# A nanobody against a putative uroporphyrin-III C-methyltransferase

The target is a putative uroporphyrin-III C-methyltransferase from Lactobacillales, or possibly one domain of it.

Target sequence: MTKIKLVRIYEHEQPAGYRILVDRLWPRGKSKKDANLDEWVKEIGPSTELRKWFNHDDTKYPEFRQKYIAELEHNPVTVSFVTRVKDELAKQDVLFLYGAKNKEHNQAVVLKEYVEQRL

Starting nanobody, numbered sequentially along the chain: QVQLVETGGGLVQPGGSLRLSCAASGFDFEYSILGWARQVPGKGLEWVSYIRLNGKTDYQDSVKGRFTISRDNAKSTVYLQMNSLKPEDTAVYYCATGGFGPRSFYGMGSWGQGTQVTVSS

The two are predicted to dock like this:
């Protein structure tokens, strides 16, 4: 059974799977070769305005989650992204790669929950 | 502004070969997935092939072993080498960037105008 896995791009060990970077900005210090991405879907990431508002402030995470879900609902890329992930899950695990240090409170967590409810 | 210009189509006999080219501009080509789709007469748009950021390639079953996708990041160009062409390959071929898959596009800003490939004896 395949699944969506959240993987911090800076982790030393990287599991096997289809590698999608879901950050809007390229992760600092990673070359294209080292990142070894299958895709970069920066358009699915939170807006610049939302990222600046959140500013890594963990106390804002519950409101960030609601705001990002609202962005996903109105993002023209969302339906196609969910469909693409569903298609790839028929073949292998899909990795949502992200850069944030907080592994529990980041946009990739929200995105994974969002997509899983629509598989 | 994203621009994609396909060239290299034409009329060819069954068993023949063609090489399609797509000149791209207006986006971060080397950080984009690139691919080819085709509009088959009497059928909808279908995926042909895509090439990932890491150079891995994917092909629909009907073209595996006959078609080869490649990219030249220095020239911002993606290619489709089509060998052993069959009448069923007759279509307008489009290059595109963004989410490619059997049933999806995402993040697509542009398609090219397409190039006609006709395989007929």
């Amino acid at each position: 059974m395949t699944k969506i896995k959240l993987v911090r791009i800076y982790e030393h060990e990287q599991p096997a799977g289809y590698r999608i970077l879901v950050d809007r900005l390229w992760p600092r210090g990673k070359s294209k070769k080292d990142a070894n991405l299958d895709e970069w879907v920066k358009e699915i990431g939170p807006s610049t305005e939302l990222r600046k508002w959140f500013n890594h402030d963990d106390t804002k995470y519950p409101e960030f989650r609601q705001k990002y879900i609202a962005e996903l609902e109105h993002n023209p890329v969302t339906v196609s992204f969910v469909t693409r992930v569903k298609d790839e899950l028929a073949k292998q695990d899909v990795l949502f790669l992200y850069g944030a240090k907080n592994k529990e409170h980041n946009q990739a967590v929200v995105l994974k929950e969002y997509v899983e409810q629509r598989l | 502004q994203v621009q994609l210009v396909e060239t290299g189509g034409g009329l060819v006999q069954p068993g023949g070969s063609l090489r399609l080219s797509c000149a791209a501009s207006g986006f971060d080509f080397e950080y984009s997935i690139l691919g080819w789709a085709r509009q088959v007469p009497g059928k909808g748009l279908e995926w042909v092939s895509y090439i990932r950021l890491n150079g891995k390639t994917d092909y629909q079953d009907s073209v595996k072993g006959r078609f080869t996708i490649s990219r030249d990041n220095a020239k911002s160009t993606v290619y489709l080498q089509m060998n052993s062409l069959k009448p069923e390959d007759t279509a307008v071929y489009y290059c595109a960037t963004g989410g490619f898959g059997p049933r999806s596009f995402y993040g697509m800003g542009s398609w090219g105008q397409g190039t006609q490939v006709t395989v007929s004896s």

All structures and effects on binding here are computed predictions, and none is measured.

## CDR1, CDR2 and the target's K32–W40 stretch

The first candidate, L53I in CDR2, is predicted to leave the interaction with the target about as it is. The binder's L53 rests against target L37 and E39 and shares a backbone hydrogen bond with D38. Isoleucine keeps all this and also reaches target K32 and W40. The extra reach brings no evident benefit, and the starting design remains the running best.

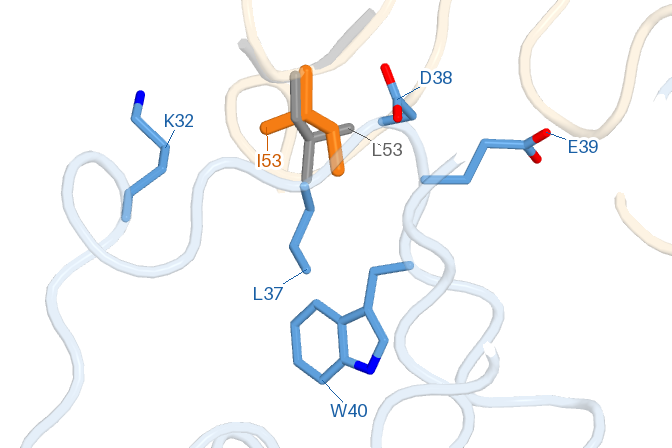
L53I beside target K32, L37, D38, E39 and W40, with the old side chain gray, the new one orange and target residues blue. Here and below, any dashes link polar atoms that lie close in one sampled model; the text counts only contacts that most of the models share.

Next come E30D, I33V, R103S and F105P together, and the predicted verdict is beneficial. In CDR1, D30 exchanges a salt bridge to target K32 for a backbone hydrogen bond, while V33 still leans on target E39. In CDR3, S103 replaces a salt bridge to target D87 with hydrogen bonds from both backbone and side chain, and P105 gives up a backbone bond to target S80. Elsewhere, binder Y50 loses its bond to target R84, and binder D58 gains a salt bridge to target K91. No single mutation can take the credit, and all four enter the running best.

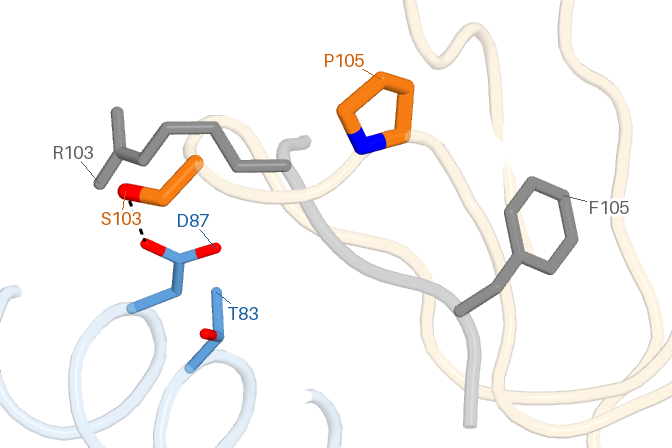
R103S and F105P with target T83 and D87.

Y31L leaves the nanobody an equally good binder, as modelled. Leucine touches the same target residues as tyrosine: W26, K32 and W40. A patch with two tryptophans may mainly need nonpolar bulk, which either residue supplies. Binder Y50 and G99 pick up hydrogen bonds to target R84 and E39 without tipping the balance, so Y31 stays.

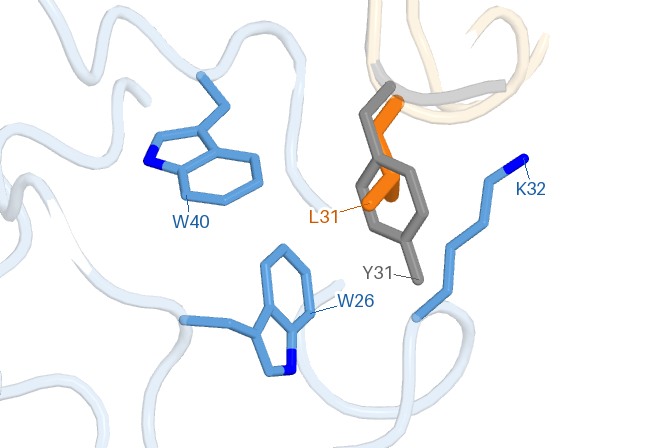
Y31L against target W26, K32 and W40.

## CDR3 and the helical face

With M108S, the complex is expected to form about as readily as with the running best. The binder's methionine lies across target V41, V77, S80 and F81, whereas serine only grazes S80. Binder S104 also leaves target T83, while Y50 regains its bond to R84. Uncovering so much greasy surface at no apparent cost is surprising, and the contacts don't really explain it. M108 is retained.

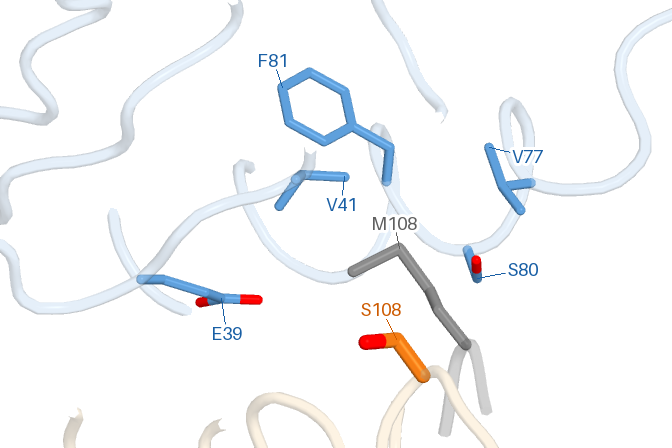
M108S with target E39, V41, V77, S80 and F81.

The thing to know about G98A is that it weakens the predicted interaction. The glycine only brushes target R84 and alanine makes no lasting contact, yet the whole nanobody repositions. Binder F100 moves onto target V77, S80 and F81, while D30, D58 and S103 lose bonds to target K32, K91 and D87, respectively. Perhaps CDR3 needs glycine's small size or backbone freedom here. The running best keeps it.

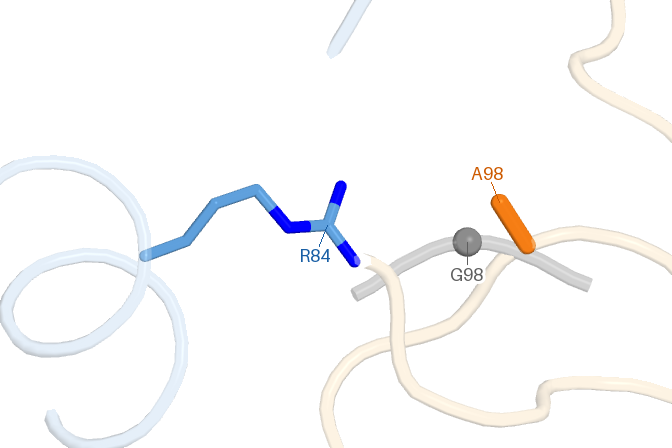
G98A near target R84.

For L53T with F100Y, the computed verdict is strongly detrimental. Threonine keeps the backbone pairing with target D38 and adds another bond to that backbone, but loses leucine's packing against L37, D38 and E39. Y100 merely skims target R84, and a new salt bridge from binder D28 to target K42 doesn't compensate. Since isoleucine is tolerated at 53, lost nonpolar bulk is a plausible cause, though F100Y could contribute. Neither is kept.

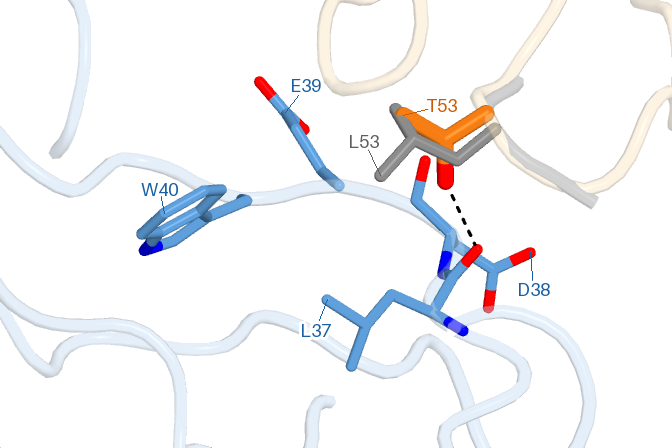
L53T with target L37, D38, E39 and W40.

Y31K with M108E leaves the nanobody a much weaker binder in the prediction. K31 still lies against target W26 and W40 but loses K32, a residue of like charge. E108 abandons methionine's hydrophobic patch and touches only target P76. The D58 salt bridge to target K91 goes too, as does L53's packing against D38. Both positions accept an uncharged replacement, so charge near greasy surface may be the trouble. The pair is dropped.

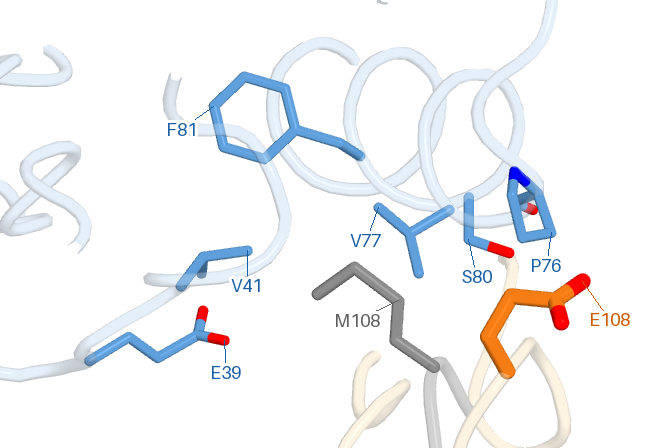
M108E with target E39, V41, P76, V77, S80 and F81.

Upon G99L, the complex is predicted to form more readily. Glycine only comes near target E39 and R84, whereas leucine settles against V41, S80, F81 and R84. Binder M108 gives up V41 and F81, S104 leaves T83, and D28 gains a salt bridge to target K42. This mutation comes alone, so the gain is its own, probably because leucine covers the hydrophobic patch more snugly than M108 does. It joins the running best.

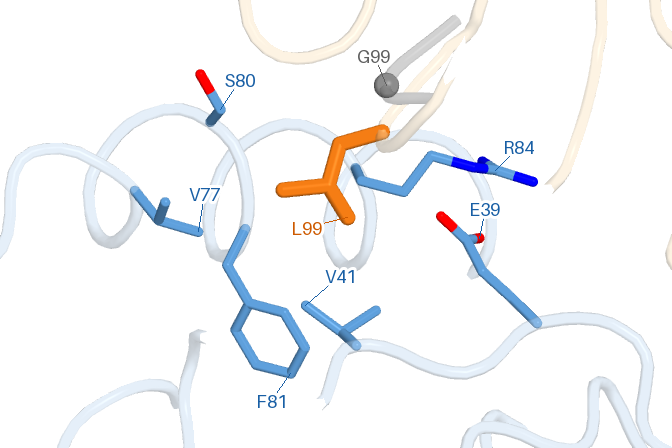
G99L among target E39, V41, V77, S80, F81 and R84.

## The charged surface around target D38, D87 and K91

D58Q in CDR2 weakens the modelled interaction. Aspartate forms a salt bridge with target K91, which neutral glutamine scarcely reaches. Binder N54 and P102 also lose their packing against target L37 and D87. The charge pair seems to help seat this edge of the interface, and D58 stays.

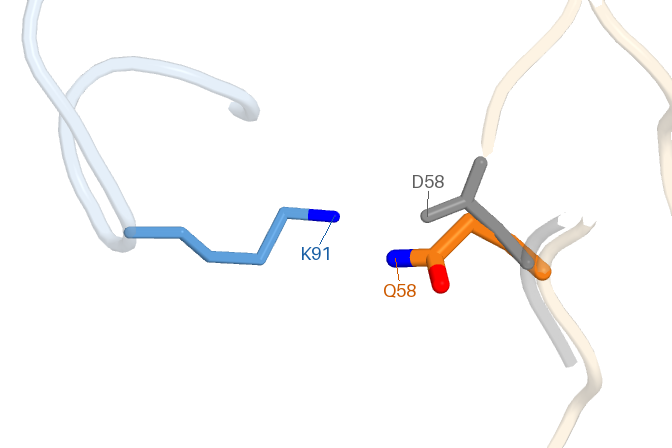
D58Q opposite target K91.

The next candidate combines L53K and P102T, and the predicted verdict is severely detrimental. In the running best, L53 lies along target L37 to E39 and P102 rests on target D87. The variant cannot be placed reliably on the target, so there are no new contacts to read. Losing either a hydrophobic side chain or proline's restraint on the loop could be responsible. Both are discarded.

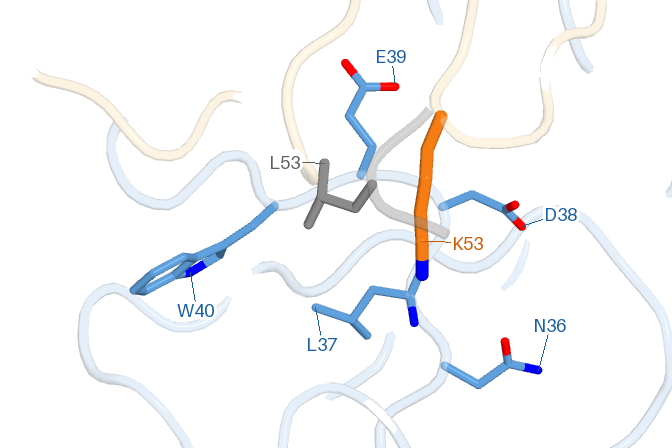
L53K with target N36, L37, D38, E39 and W40.

D30E, F100G, G101R and S103V together leave a far weaker predicted binder. E30 restores a salt bridge to target K32. R101 forms one with target E88, but sits close to the positive R84 and K91. G100 loses the backbone bond to target R84, and V103 loses both bonds to D87. Binder D58 and P102 let go of target K91 and D87 as well. The new salt bridges apparently cannot pay for repulsion and a loosened CDR3, and the running best stands.

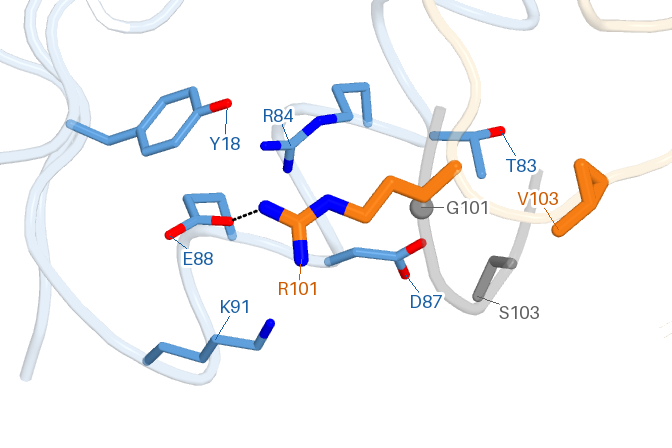
G101R and S103V with target Y18, T83, R84, D87, E88 and K91.

With Y31K, G55D, G101S and M108E, the complex is expected to form less readily. K31 again loses target K32, and D55, like the glycine, has no lasting partner. S101 gains packing against target R84 and D87 and a hydrogen bond to D87. E108 extends from target V77 to P76 and S80, with a backbone bond to S80. Binder L53 gains a backbone bond to target K32, while D28 loses K42. The repeated charges at 31 and 108 are suspects, though neither is isolated. None of the four is kept.

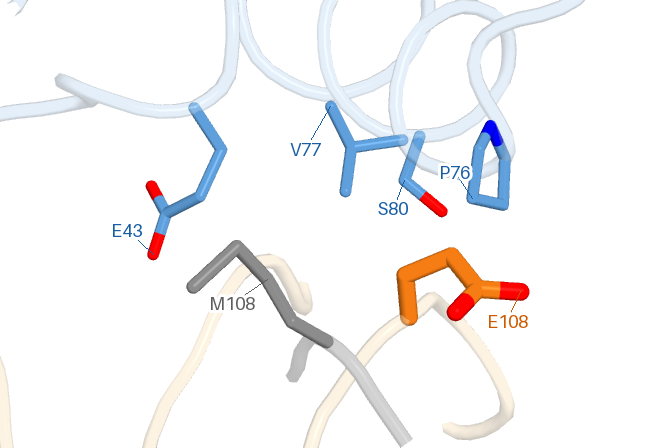
M108E with target E43, P76, V77 and S80.

The combination of R52I, N54A, F100S and S104A greatly weakens the predicted interaction. Binder R52 normally rests against target Y18 and forms a salt bridge to D38, while N54 hydrogen bonds to L37 and D38. F100 makes a backbone bond to target R84, and S104 touches the helix only lightly. The variant has no trustworthy placement. Removing both polar side chains that hold D38 is a likely, unproven cause, and the set is rejected.

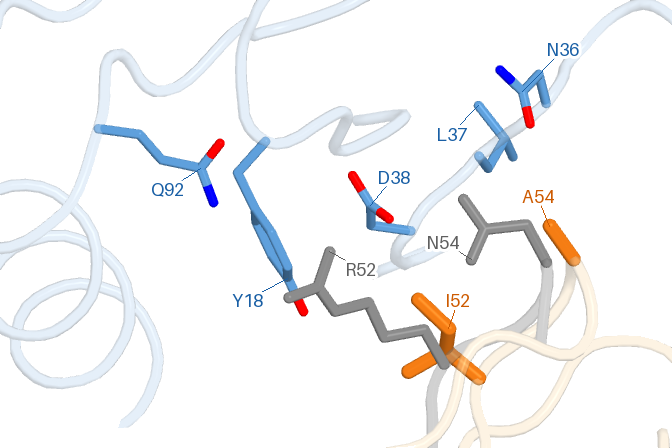
R52I and N54A with target Y18, N36, L37, D38 and Q92.

For V33R, Y50L, G98I and G101L, the computed verdict is strongly detrimental. R33 bonds to target Y18 and pairs with E39, but brings positive charge near R84. L50 loses tyrosine's hydrogen bonds to target R84 and E88, and neither I98 nor L101 finds a stable partner. The nanobody repositions, as it does with G98A, separating binder D58 from target K91 and L99 from V41. That again suggests little tolerance for a side chain at 98, though the other mutations may share the blame. The running best is unchanged.

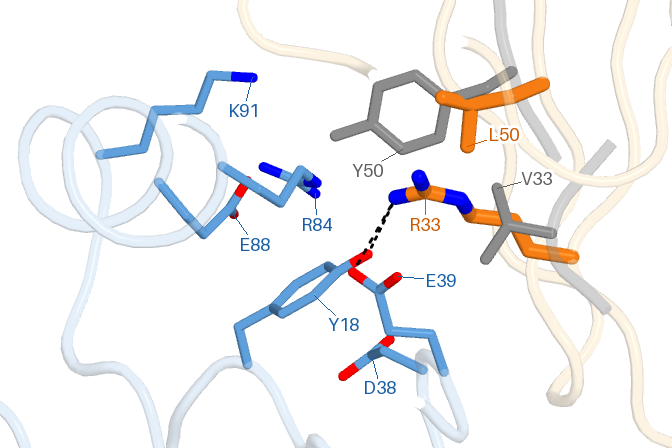
V33R and Y50L with target Y18, D38, E39, R84, E88 and K91.

## CDR3 and its neighbouring loops

L99I with G107D leaves the nanobody a much weaker binder, as modelled. Isoleucine touches the same target residues as leucine: V41, S80, F81 and R84. D107 loses only glycine's faint contact with target S80. The contacts don't explain so large a fall, although branching near the backbone at 99 or losing glycine at 107 might strain the loop. Neither is carried forward.

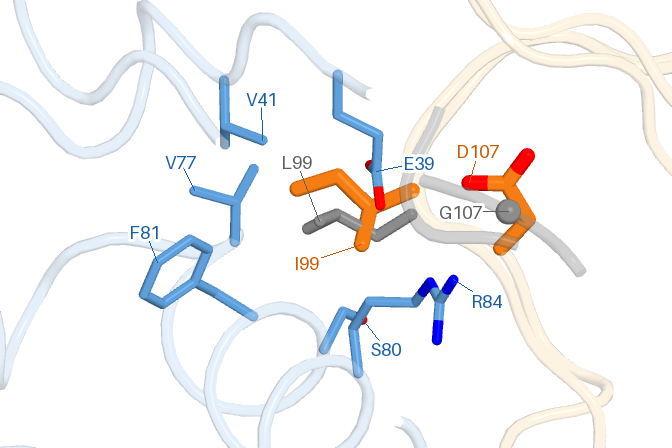
L99I and G107D with target E39, V41, V77, S80, F81 and R84.

Upon S104D with M108Y, the complex is predicted to form more readily. D104 stays peripheral, brushing target S80 and T83 but no longer D87. Where methionine now touches only target V77, tyrosine covers P76 and V77 and makes a backbone bond to S80. Glutamate at 108 makes similar contacts in a weaker candidate, so the ring's broad nonpolar face may be what helps, though D104 could also matter. Both enter the running best.

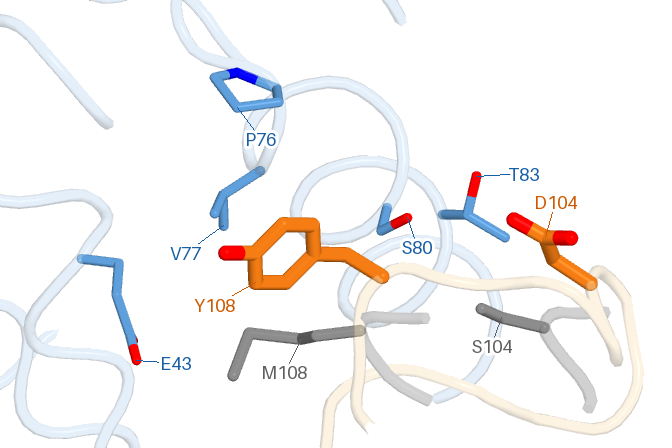
M108Y and S104D with target E43, P76, V77, S80 and T83.

R52Y with S103Q sharply weakens the predicted interaction. Y52 still lies against target Y18 and D38 and removes a like-charge approach to K91, but cannot form the D38 salt bridge, which binder K56 takes up. Q103 keeps a side-chain bond to target D87 and loses the backbone one. Binder Y50 also parts from target R84 and E88. Packing alone seems a poor substitute for arginine, though Q103 may share the cost. The pair is dropped.

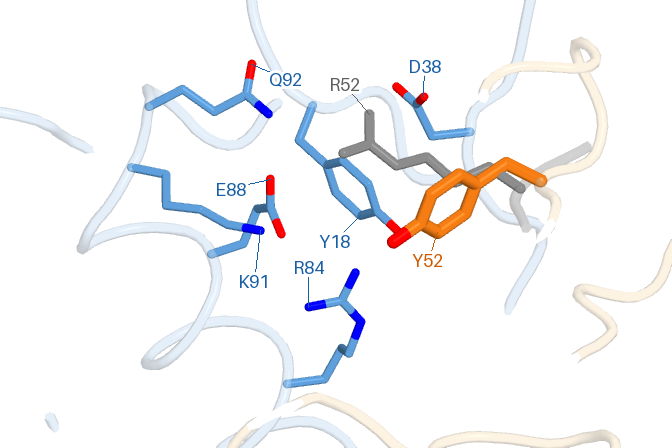
R52Y with target Y18, D38, R84, E88, K91 and Q92.

For Y31M with P102Y, the predicted verdict is detrimental. M31 keeps tyrosine's contacts with target W26, K32 and W40. Y102 retains proline's contact with target D87, adds a backbone bond to it, and both touches and hydrogen bonds to K91. These richer contacts don't account for the decline. Since leucine is tolerated at 31, losing proline's rigidity is one guess. Neither mutation is kept.

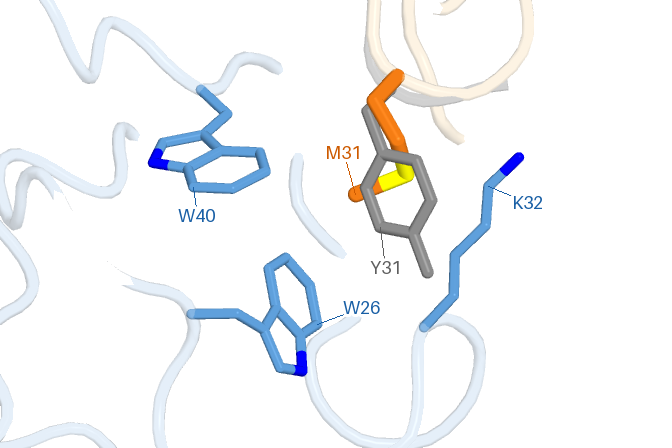
Y31M against target W26, K32 and W40.

## The interface as a whole

The best design overall carries E30D, I33V, G99L, R103S, S104D, F105P and M108Y. It is predicted to bind far better than the starting nanobody, with a confidently modelled interface.

Final sequence: QVQLVETGGGLVQPGGSLRLSCAASGFDFDYSVLGWARQVPGKGLEWVSYIRLNGKTDYQDSVKGRFTISRDNAKSTVYLQMNSLKPEDTAVYYCATGLFGPSDPYGYGSWGQGTQVTVSS

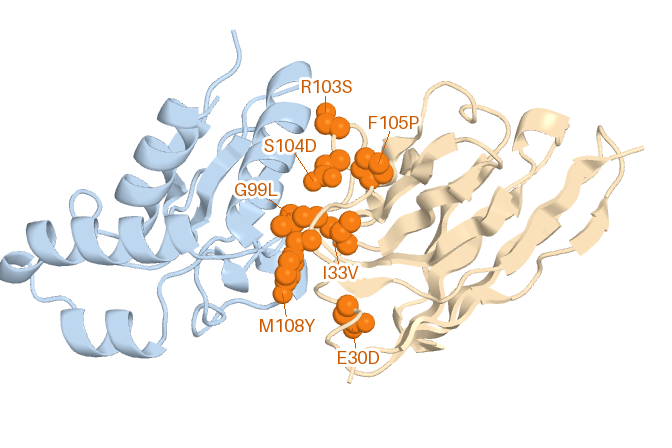
The final complex, with the target pale blue, the binder pale orange and side chains that differ from the start as orange spheres.

The predictions favor nonpolar side chains at several binder positions. Leucine at 99, against target V41 and F81, is the only gain traced to one mutation. Tyrosine at 108 appears to suit target P76 and V77. Position 31 takes tyrosine or leucine against target W26 and W40, and position 53 takes leucine or isoleucine along target L37 to E39.

Around these they favor specific polar partners: binder R52 and N54 for target D38, an acid at 58 for K91, Y50 for R84 and E88, and a small serine at 103 for D87. Of these, only D58 is tested alone. They also favor keeping G98, and more tentatively P102 and G107, perhaps for the shape of CDR3.

What they disfavor, mostly on the evidence of combined mutations, is charge at binder positions 31 and 108, a polar side chain at 53, and added arginines beside target R84 or K91. Extra contacts are no guarantee against this target, especially when they come at the cost of those holding D38, D87 and K91.